# Fitting a helical minibinder to MraZ

The starting design is a 70-residue minibinder with two main helices, and modelling cannot place it reliably on its target, the transcriptional regulator MraZ. All structures and binding effects described here are computed, not measured, and may be mistaken.

Target sequence: MFGGVSTLNLDSKGRLAIPARHREVLSAHCAGKLVITVEPAGCLLIYPEPDWIPVRDKLNQLSGAQTQIRRVIVGHAEETDMDNAGRVLIPPRLRQIAGLDKEVALVGMGNKFELWDDARWAAQTANVLAIDPAELAQQMQGIVL

Starting binder sequence: SNLPDSELSPGERRERRARKRRELLGNLAFYRRKRAENRASPDAGSQRGRDLIKYYTEMIAETKEALAAL

Backbone model:
């Protein structure tokens, strides 16, 4: 459903202008209804509302030590809507947690987006490209590219 | 098209304004709905609630000004 990386700027009010190619898909799929939450790796997750619900339900089934992870991910989840100009307000607290300022990377991840500080996304890319080939093959667990 | 008004025919200018008016009216309805939702929330008195109500109030005002300028 969603793929590719878009380098974007948050505006002075903290709004993200969703790329036009994604706006059409979001309008058809979820009427622009989104859920934004934190990802422990240090980015934000942006789900279409229909795709968030099964994830939330699965997280709510966690128990024991995993309960703390659920509290953070589900507890920070904020419902929001894309406006008629394709803009989404990123809540100030979520921007602070993810270290977002102006330059961001919107990363399509199939049924969701990740929203990263752009410099941190570049660091993620550099770290993966620097993985030793033998170690990468082991981590890929038989997946052939 | 993103051509300036001076490069459009009178009919093309009317169509561009009509599209812009529809967009702005949709945004106005959206911002009014969001402000009403946040005012009705149990969290309306919190800092987050107050900030959201302020944000949507500003967006309503900006959208009204843009509509008036058409």
């Amino acid at each position: 459903m969603f793929g590719g990386v878009s380098t974007l700027n948050l505006d002075s009010k903290g709004r993200l202008a969703i790329p036009a190619r994604h706006r059409e898909v979001l309008s058809a799929h979820c009427a622009g209804k989104l859920v934004i939450t934190v990802e422990p790796a240090g980015c934000l997750l942006i789900y279409p509302e229909p795709d968030w619900i099964p994830v939330r339900d699965k997280l709510n089934q966690l128990s024991g030590a995993q309960t703390q992870i659920r509290r953070v991910i589900v507890g920070h989840a904020e419902e929001t809507d894309m406006d008629n100009a394709g803009r989404v307000l990123i809540p100030p607290r979520l921007r602070q947690i993810a270290g977002l300022d102006k330059e961001v990377a919107l990363v399509g991840m199939g049924n969701k987006f990740e929203l990263w500080d752009d410099a941190r996304w570049a660091a993620q890319t550099a770290n993966v490209l620097a993985i030793d080939p033998a170690e990468l093959a082991q981590q890929m667990q038989g997946i052939v590219l | 098209s993103n051509l300036p008004d001076s490069e459009l025919s009178p009919g093309e200018r009317r169509e561009r304004r009509a599209r812009k008016r529809r967009e702005l009216l949709g945004n106005l309805a959206f911002y009014r709905r969001k402000r009403a939702e946040n005012r009705a929330s149990p969290d309306a008195g919190s800092q987050r609630g107050r900030d959201l109500i302020k944000y949507y109030t500003e967006m309503i005002a900006e959208t009204k000004e843009a509509l008036a300028a058409l």

Each step makes one mutation in the current lead, the best binder so far, and is judged against it.

## The binder's second helix

What does A66→Q do near the end of helix 2? It is predicted to be neutral, and the starting design remains the current lead. Glutamine is longer and more polar than alanine, but neither version settles into a dependable position on the target.

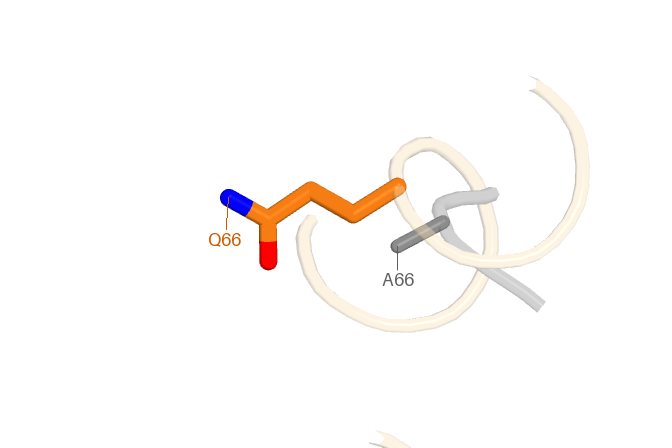
A66→Q, with the old side chain gray and the new one orange; target residues, blue in these close-ups, are too distant to appear here. These views use one predicted model apiece and draw its polar contacts as dashes; some don't hold up in repeat predictions, and the text doesn't count them.

How does E62→P fare, one turn earlier? It underperforms in silico and is dropped. With both placements uncertain, contacts offer no explanation, though proline lacks the backbone NH that a helix uses for hydrogen bonding and may distort helix 2.

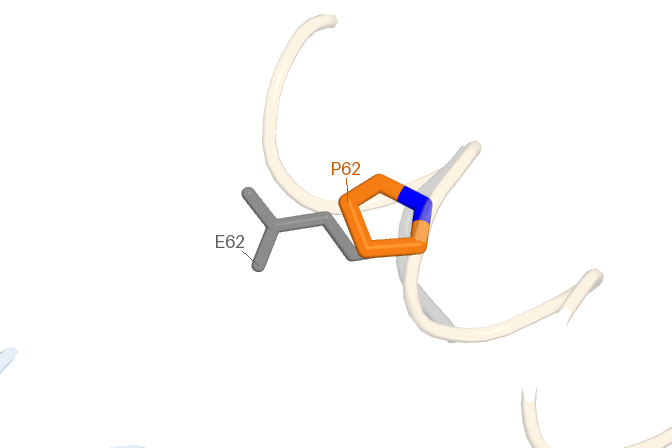
E62→P, with the old binder overlaid on the new pose and no target residue near enough to draw.

Does removing a hydroxyl with Y55→F matter? The modelled interaction gets weaker, so tyrosine stays. The aromatic ring is preserved, but neither binder is placed well enough to show what the hydroxyl contributes.

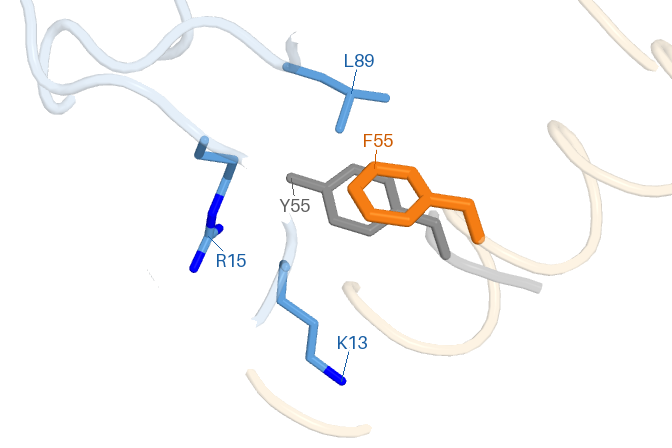
Y55→F beside target K13, R15 and L89.

## The binder's first helix

What if F30→R trades a ring on helix 1 for a positive charge? The mutation is predicted to impair binding and is set aside. Docking is ambiguous before and after, so no particular contact can be blamed.

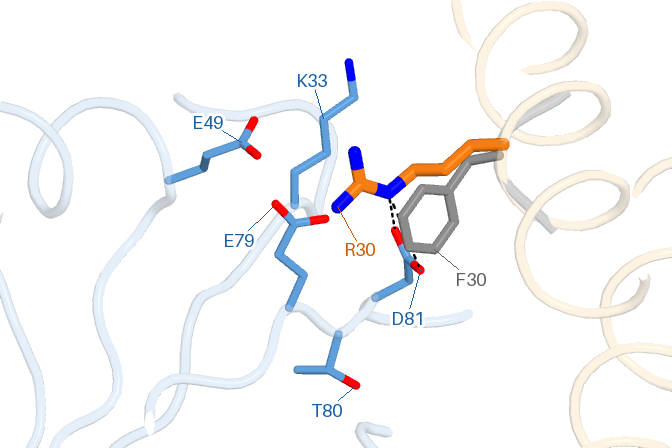
F30→R with target K33, E49, E79, T80 and D81, the old binder overlaid on the new pose.

What comes of lengthening an amide side chain with N27→Q? This variant outperforms the starting design in silico and becomes the current lead. The binder now has a credible position, with Q27 just brushing target N84, A85 and R87. Extra reach may help here, although such light contact hardly explains the gain.

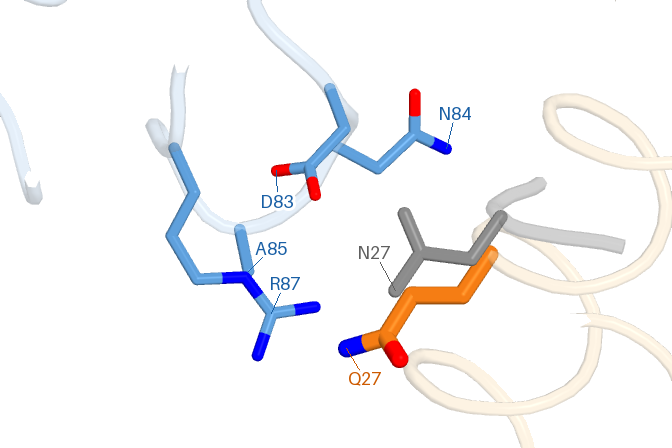
N27→Q near target D83, N84, A85 and R87.

How does F30→M, a flexible hydrophobic chain in place of the ring, compare? The modelled interaction gets stronger, and M30 is carried forward. Phenylalanine lies against target D81, M82, D83 and N84, whereas methionine rests on D81 and D83 only.

The binder also shifts. Its Q27 now packs against target N84 and hydrogen bonds to that residue's side chain and backbone, while the backbone of binder G26 loses its bond to N84. Binder K34 leaves target D81 and moves away from the like charge of target K33. Methionine may help by letting the whole helix seat differently.

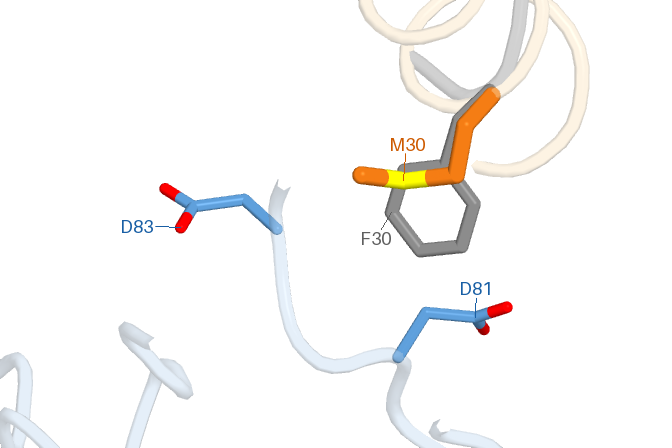
F30→M against target D81 and D83, with the old binder superimposed on the new pose.

What happens when Y31→W enlarges the neighbouring ring? It is predicted to be highly damaging and is not kept. Tyrosine hydrogen bonds to target D83, while tryptophan only packs against D81 and D83, and the binder moves.

Binder Q27 loses a hydrogen bond to target N84, binder M30 comes off target D83, and binder R33 loses its salt bridge to target D81. In exchange, Q27 meets D83, and binder E62 pairs with target R87 but also nears the negative D83. The bulky indole seems to displace a well-matched set of polar contacts.

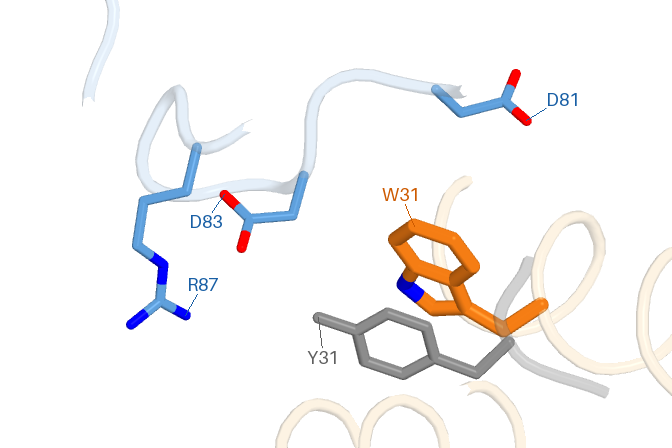
Y31→W with target D81, D83 and R87.

And R33→N, which makes a long, charged side chain short and neutral? It underperforms in silico, so arginine stays. Binder R33 forms a salt bridge with target D81 despite lying near the positive target K33, whereas asparagine holds no lasting contact. The attraction apparently outweighs the repulsion.

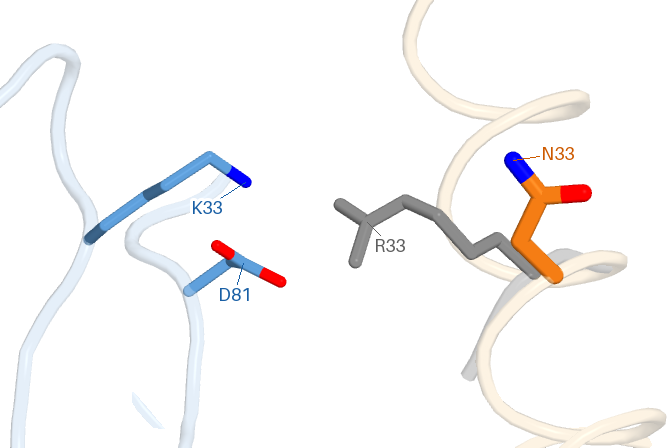
R33→N on the binder, near target K33 and D81.

## Around target R15 and L89

What does trimming a helix 2 side chain to a methyl group with Y55→A do? It is predicted to be beneficial, and the variant becomes the current lead. Tyrosine presses against target K13, R15 and L89, while alanine only grazes L89.

Elsewhere, binder Y31 gains a hydrogen bond to target R15. The side chain of binder Q27 gives up its packing and hydrogen bonds with target N84 and bonds to target R87, while its backbone bonds to N84. Removing the ring plausibly gives R15 room to meet Y31, a reminder that touching the target does not always make a residue useful.

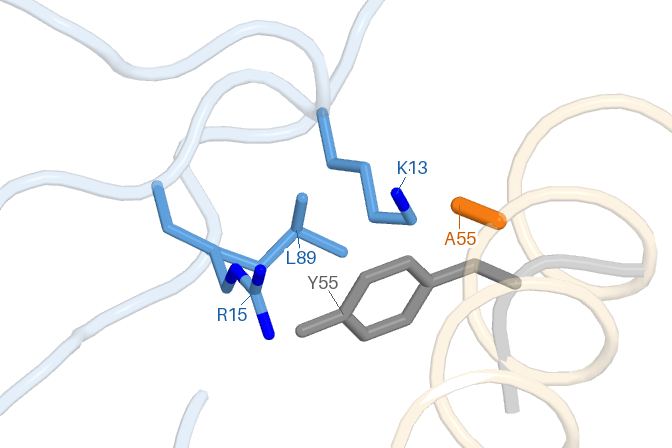
Y55→A facing target K13, R15 and L89.

How does an acid on helix 1, Y31→E, fare? The modelled interaction gets much weaker, and tyrosine is retained. Y31 hydrogen bonds to target R15 and D83 and rests against D83. Glutamate keeps no steady contact, and the bond from binder Q27's backbone to target N84 disappears. A hydroxyl can both donate and accept hydrogen bonds, suiting these oppositely charged partners, whereas a carboxylate is probably repelled by D83.

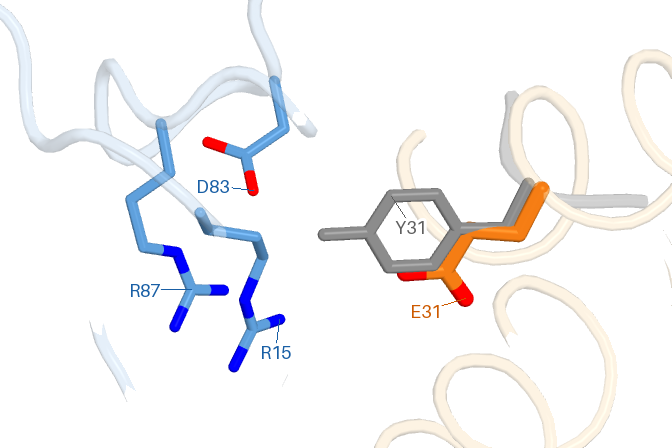
Y31→E near target R15, D83 and R87.

What about an acid on helix 2, M59→D? It is predicted to be strongly deleterious and is discarded. Methionine lies against target K13, R15 and L89, and with aspartate the binder can no longer be placed reliably. Lysine and arginine have long hydrocarbon stems, so together with leucine they likely offer a greasy surface that a short, charged side chain cannot cover.

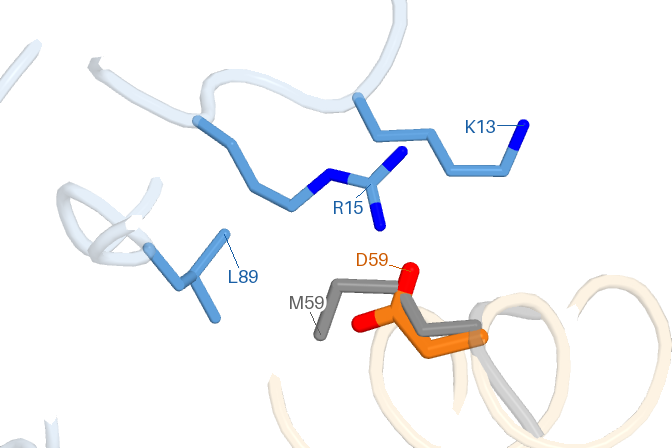
M59→D with target K13, R15 and L89, the variant overlaid on the earlier design's pose.

## Target E78 and the N84 loop

What follows when R48→F puts a ring early in helix 2? The variant falls far behind the current lead in silico. Arginine forms a salt bridge with target E78, while phenylalanine settles against target P92, R93 and Q96. Binder Q27 also loses its backbone bond to target N84. The new packing appears to be a poor trade for these polar contacts.

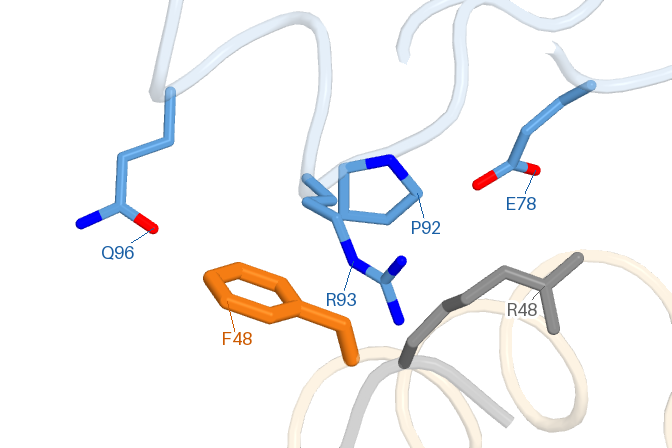
R48→F among target E78, P92, R93 and Q96.

How does helix 1 take the branched, nonpolar side chain of E23→I? The mutation is predicted to impair binding, so glutamate stays. E23 lies along target N84 and A85 and hydrogen bonds to the A85 backbone. Isoleucine keeps only the packing with N84, and binder Q27's backbone bond to N84 goes too. This loop seems to favor a partner that can accept a hydrogen bond.

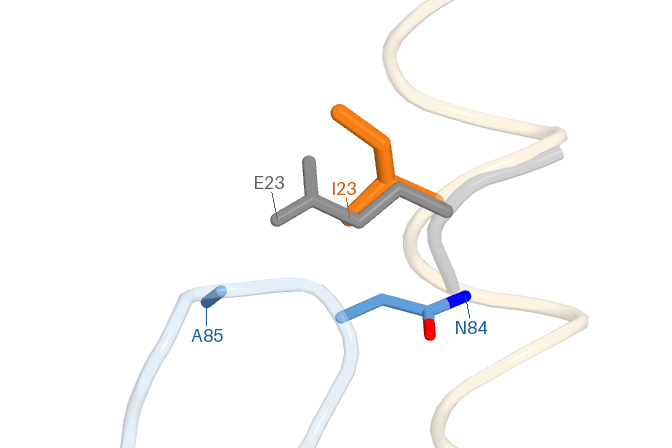
E23→I beside target N84 and A85.

## The target-facing side of helix 2

What does A55→L, a larger aliphatic side chain, bring? It is predicted to be severely damaging, and alanine is kept. Alanine makes only glancing contact with target L89, and the leucine variant has no dependable placement. Crowding is a plausible cause, consistent with alanine outranking tyrosine, although size alone does not explain why phenylalanine trails tyrosine.

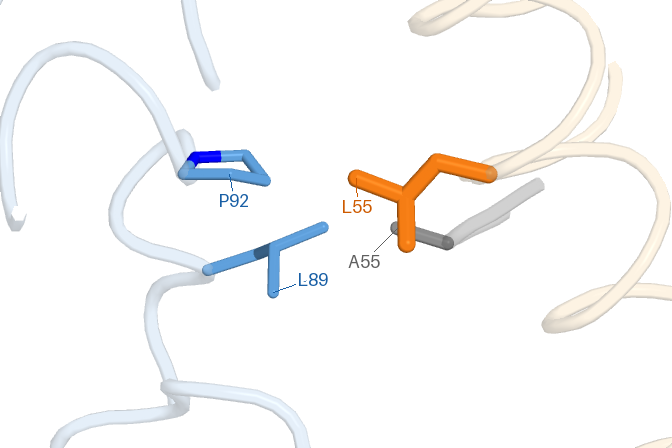
A55→L near target L89 and P92.

Does neutralizing a charge with E58→Q make a difference? The modelled interaction weakens, leaving the current lead unchanged. Both side chains merely skim target K13, but binder Q27's backbone bond to target N84 is lost. The local contacts do not account for the result, though a longer-range attraction to K13 might contribute.

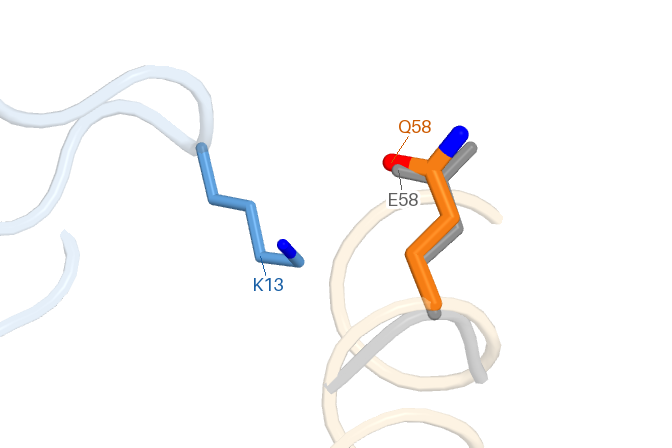
E58→Q beside target K13.

What if E62→L swaps an acid for a helix-friendly hydrophobic residue? Predicted binding drops sharply, and the mutation is left behind. In the current lead, E62 leans on target K13 and forms salt bridges with both K13 and R15. With leucine the binder's position becomes uncertain, suggesting that these charge pairs help anchor helix 2.

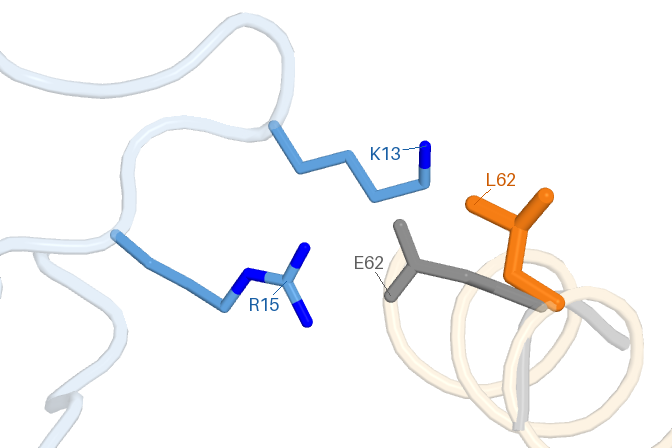
E62→L with target K13 and R15, the variant superimposed on the earlier design's pose.

How does the polar but uncharged R48→Q compare? It is predicted to be deleterious, so R48 remains. Glutamine hydrogen bonds to target E78 and touches target R93, but cannot reproduce arginine's salt bridge. Taken with the larger setback for phenylalanine, this suggests that E78 prefers a positive partner, then a neutral hydrogen bond donor, then a nonpolar ring.

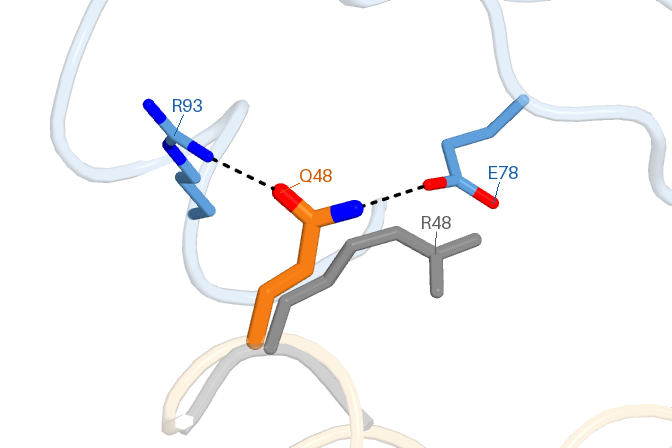
R48→Q with target E78 and R93.

## Helix 1 against target D83 and N84

What does Q27→N, restoring the shorter amide, do in this setting? It is predicted to improve binding greatly, and the variant becomes the current lead. Glutamine rests on target D83, hydrogen bonds to target R87 and bonds through its own backbone to target N84. Asparagine nestles against both D83 and N84 and bonds to the N84 backbone, while the backbone of binder E23 gains a bond to N84.

The same pair of residues ranks the other way when the binder carries F30 and Y55. With M30 and A55 in place, the helix may sit so that the shorter amide fits the loop better, though neither mutation can be singled out as the cause of the reversal.

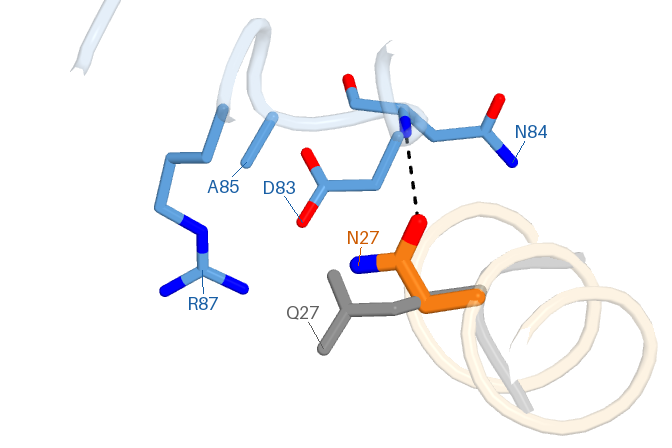
Q27→N beside target D83, N84, A85 and R87.

## The whole interface

This variant is the best overall and far outperforms the starting design in silico. Position 27 is asparagine again, so only F30→M and Y55→A distinguish the two, yet the interface is now modelled with confidence.

Final binder sequence: SNLPDSELSPGERRERRARKRRELLGNLAMYRRKRAENRASPDAGSQRGRDLIKAYTEMIAETKEALAAL

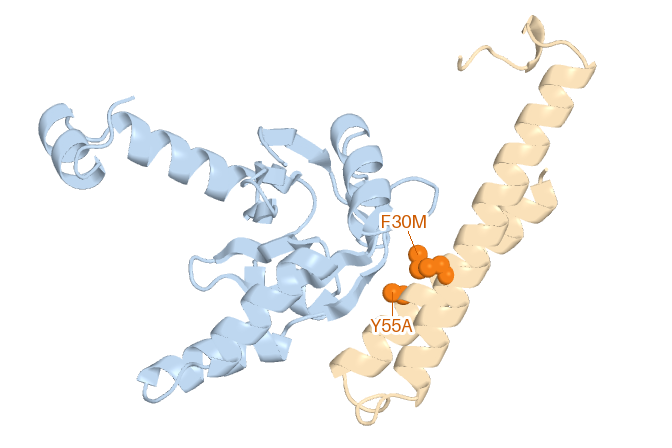
The final complex, with the target pale blue, the binder pale orange and the side chains that differ from the start shown as orange spheres.

On helix 1, the predictions favor a mostly polar match to the target stretch from E79 to A85. Binder E23 and N27 hold the target's N84 loop, a flexible M30 covers target D81 and D83, and the hydroxyl of binder Y31 links target R15 and D83. Binder R33 supplies a positive charge for target D81, and binder K34 hydrogen bonds to the backbone of target E79.

On helix 2, they favor hydrophobic packing between charged anchors: a positive R48 for target E78, a negative E62 for target K13 and R15, and a nonpolar M59 over target R15 and L89. Binder position 55 does best as a small alanine, and position 58 as an acid. Binder D51, L52 and Y56 rest on target P92, P91 and L89 respectively, though no step tests them.

The predictions argue against removing the salt bridges, adding bulk at binder positions 31 or 55, placing acids at 31 or 59, and making 23 nonpolar. At position 27 they favor the short amide of asparagine once M30 and A55 are in place.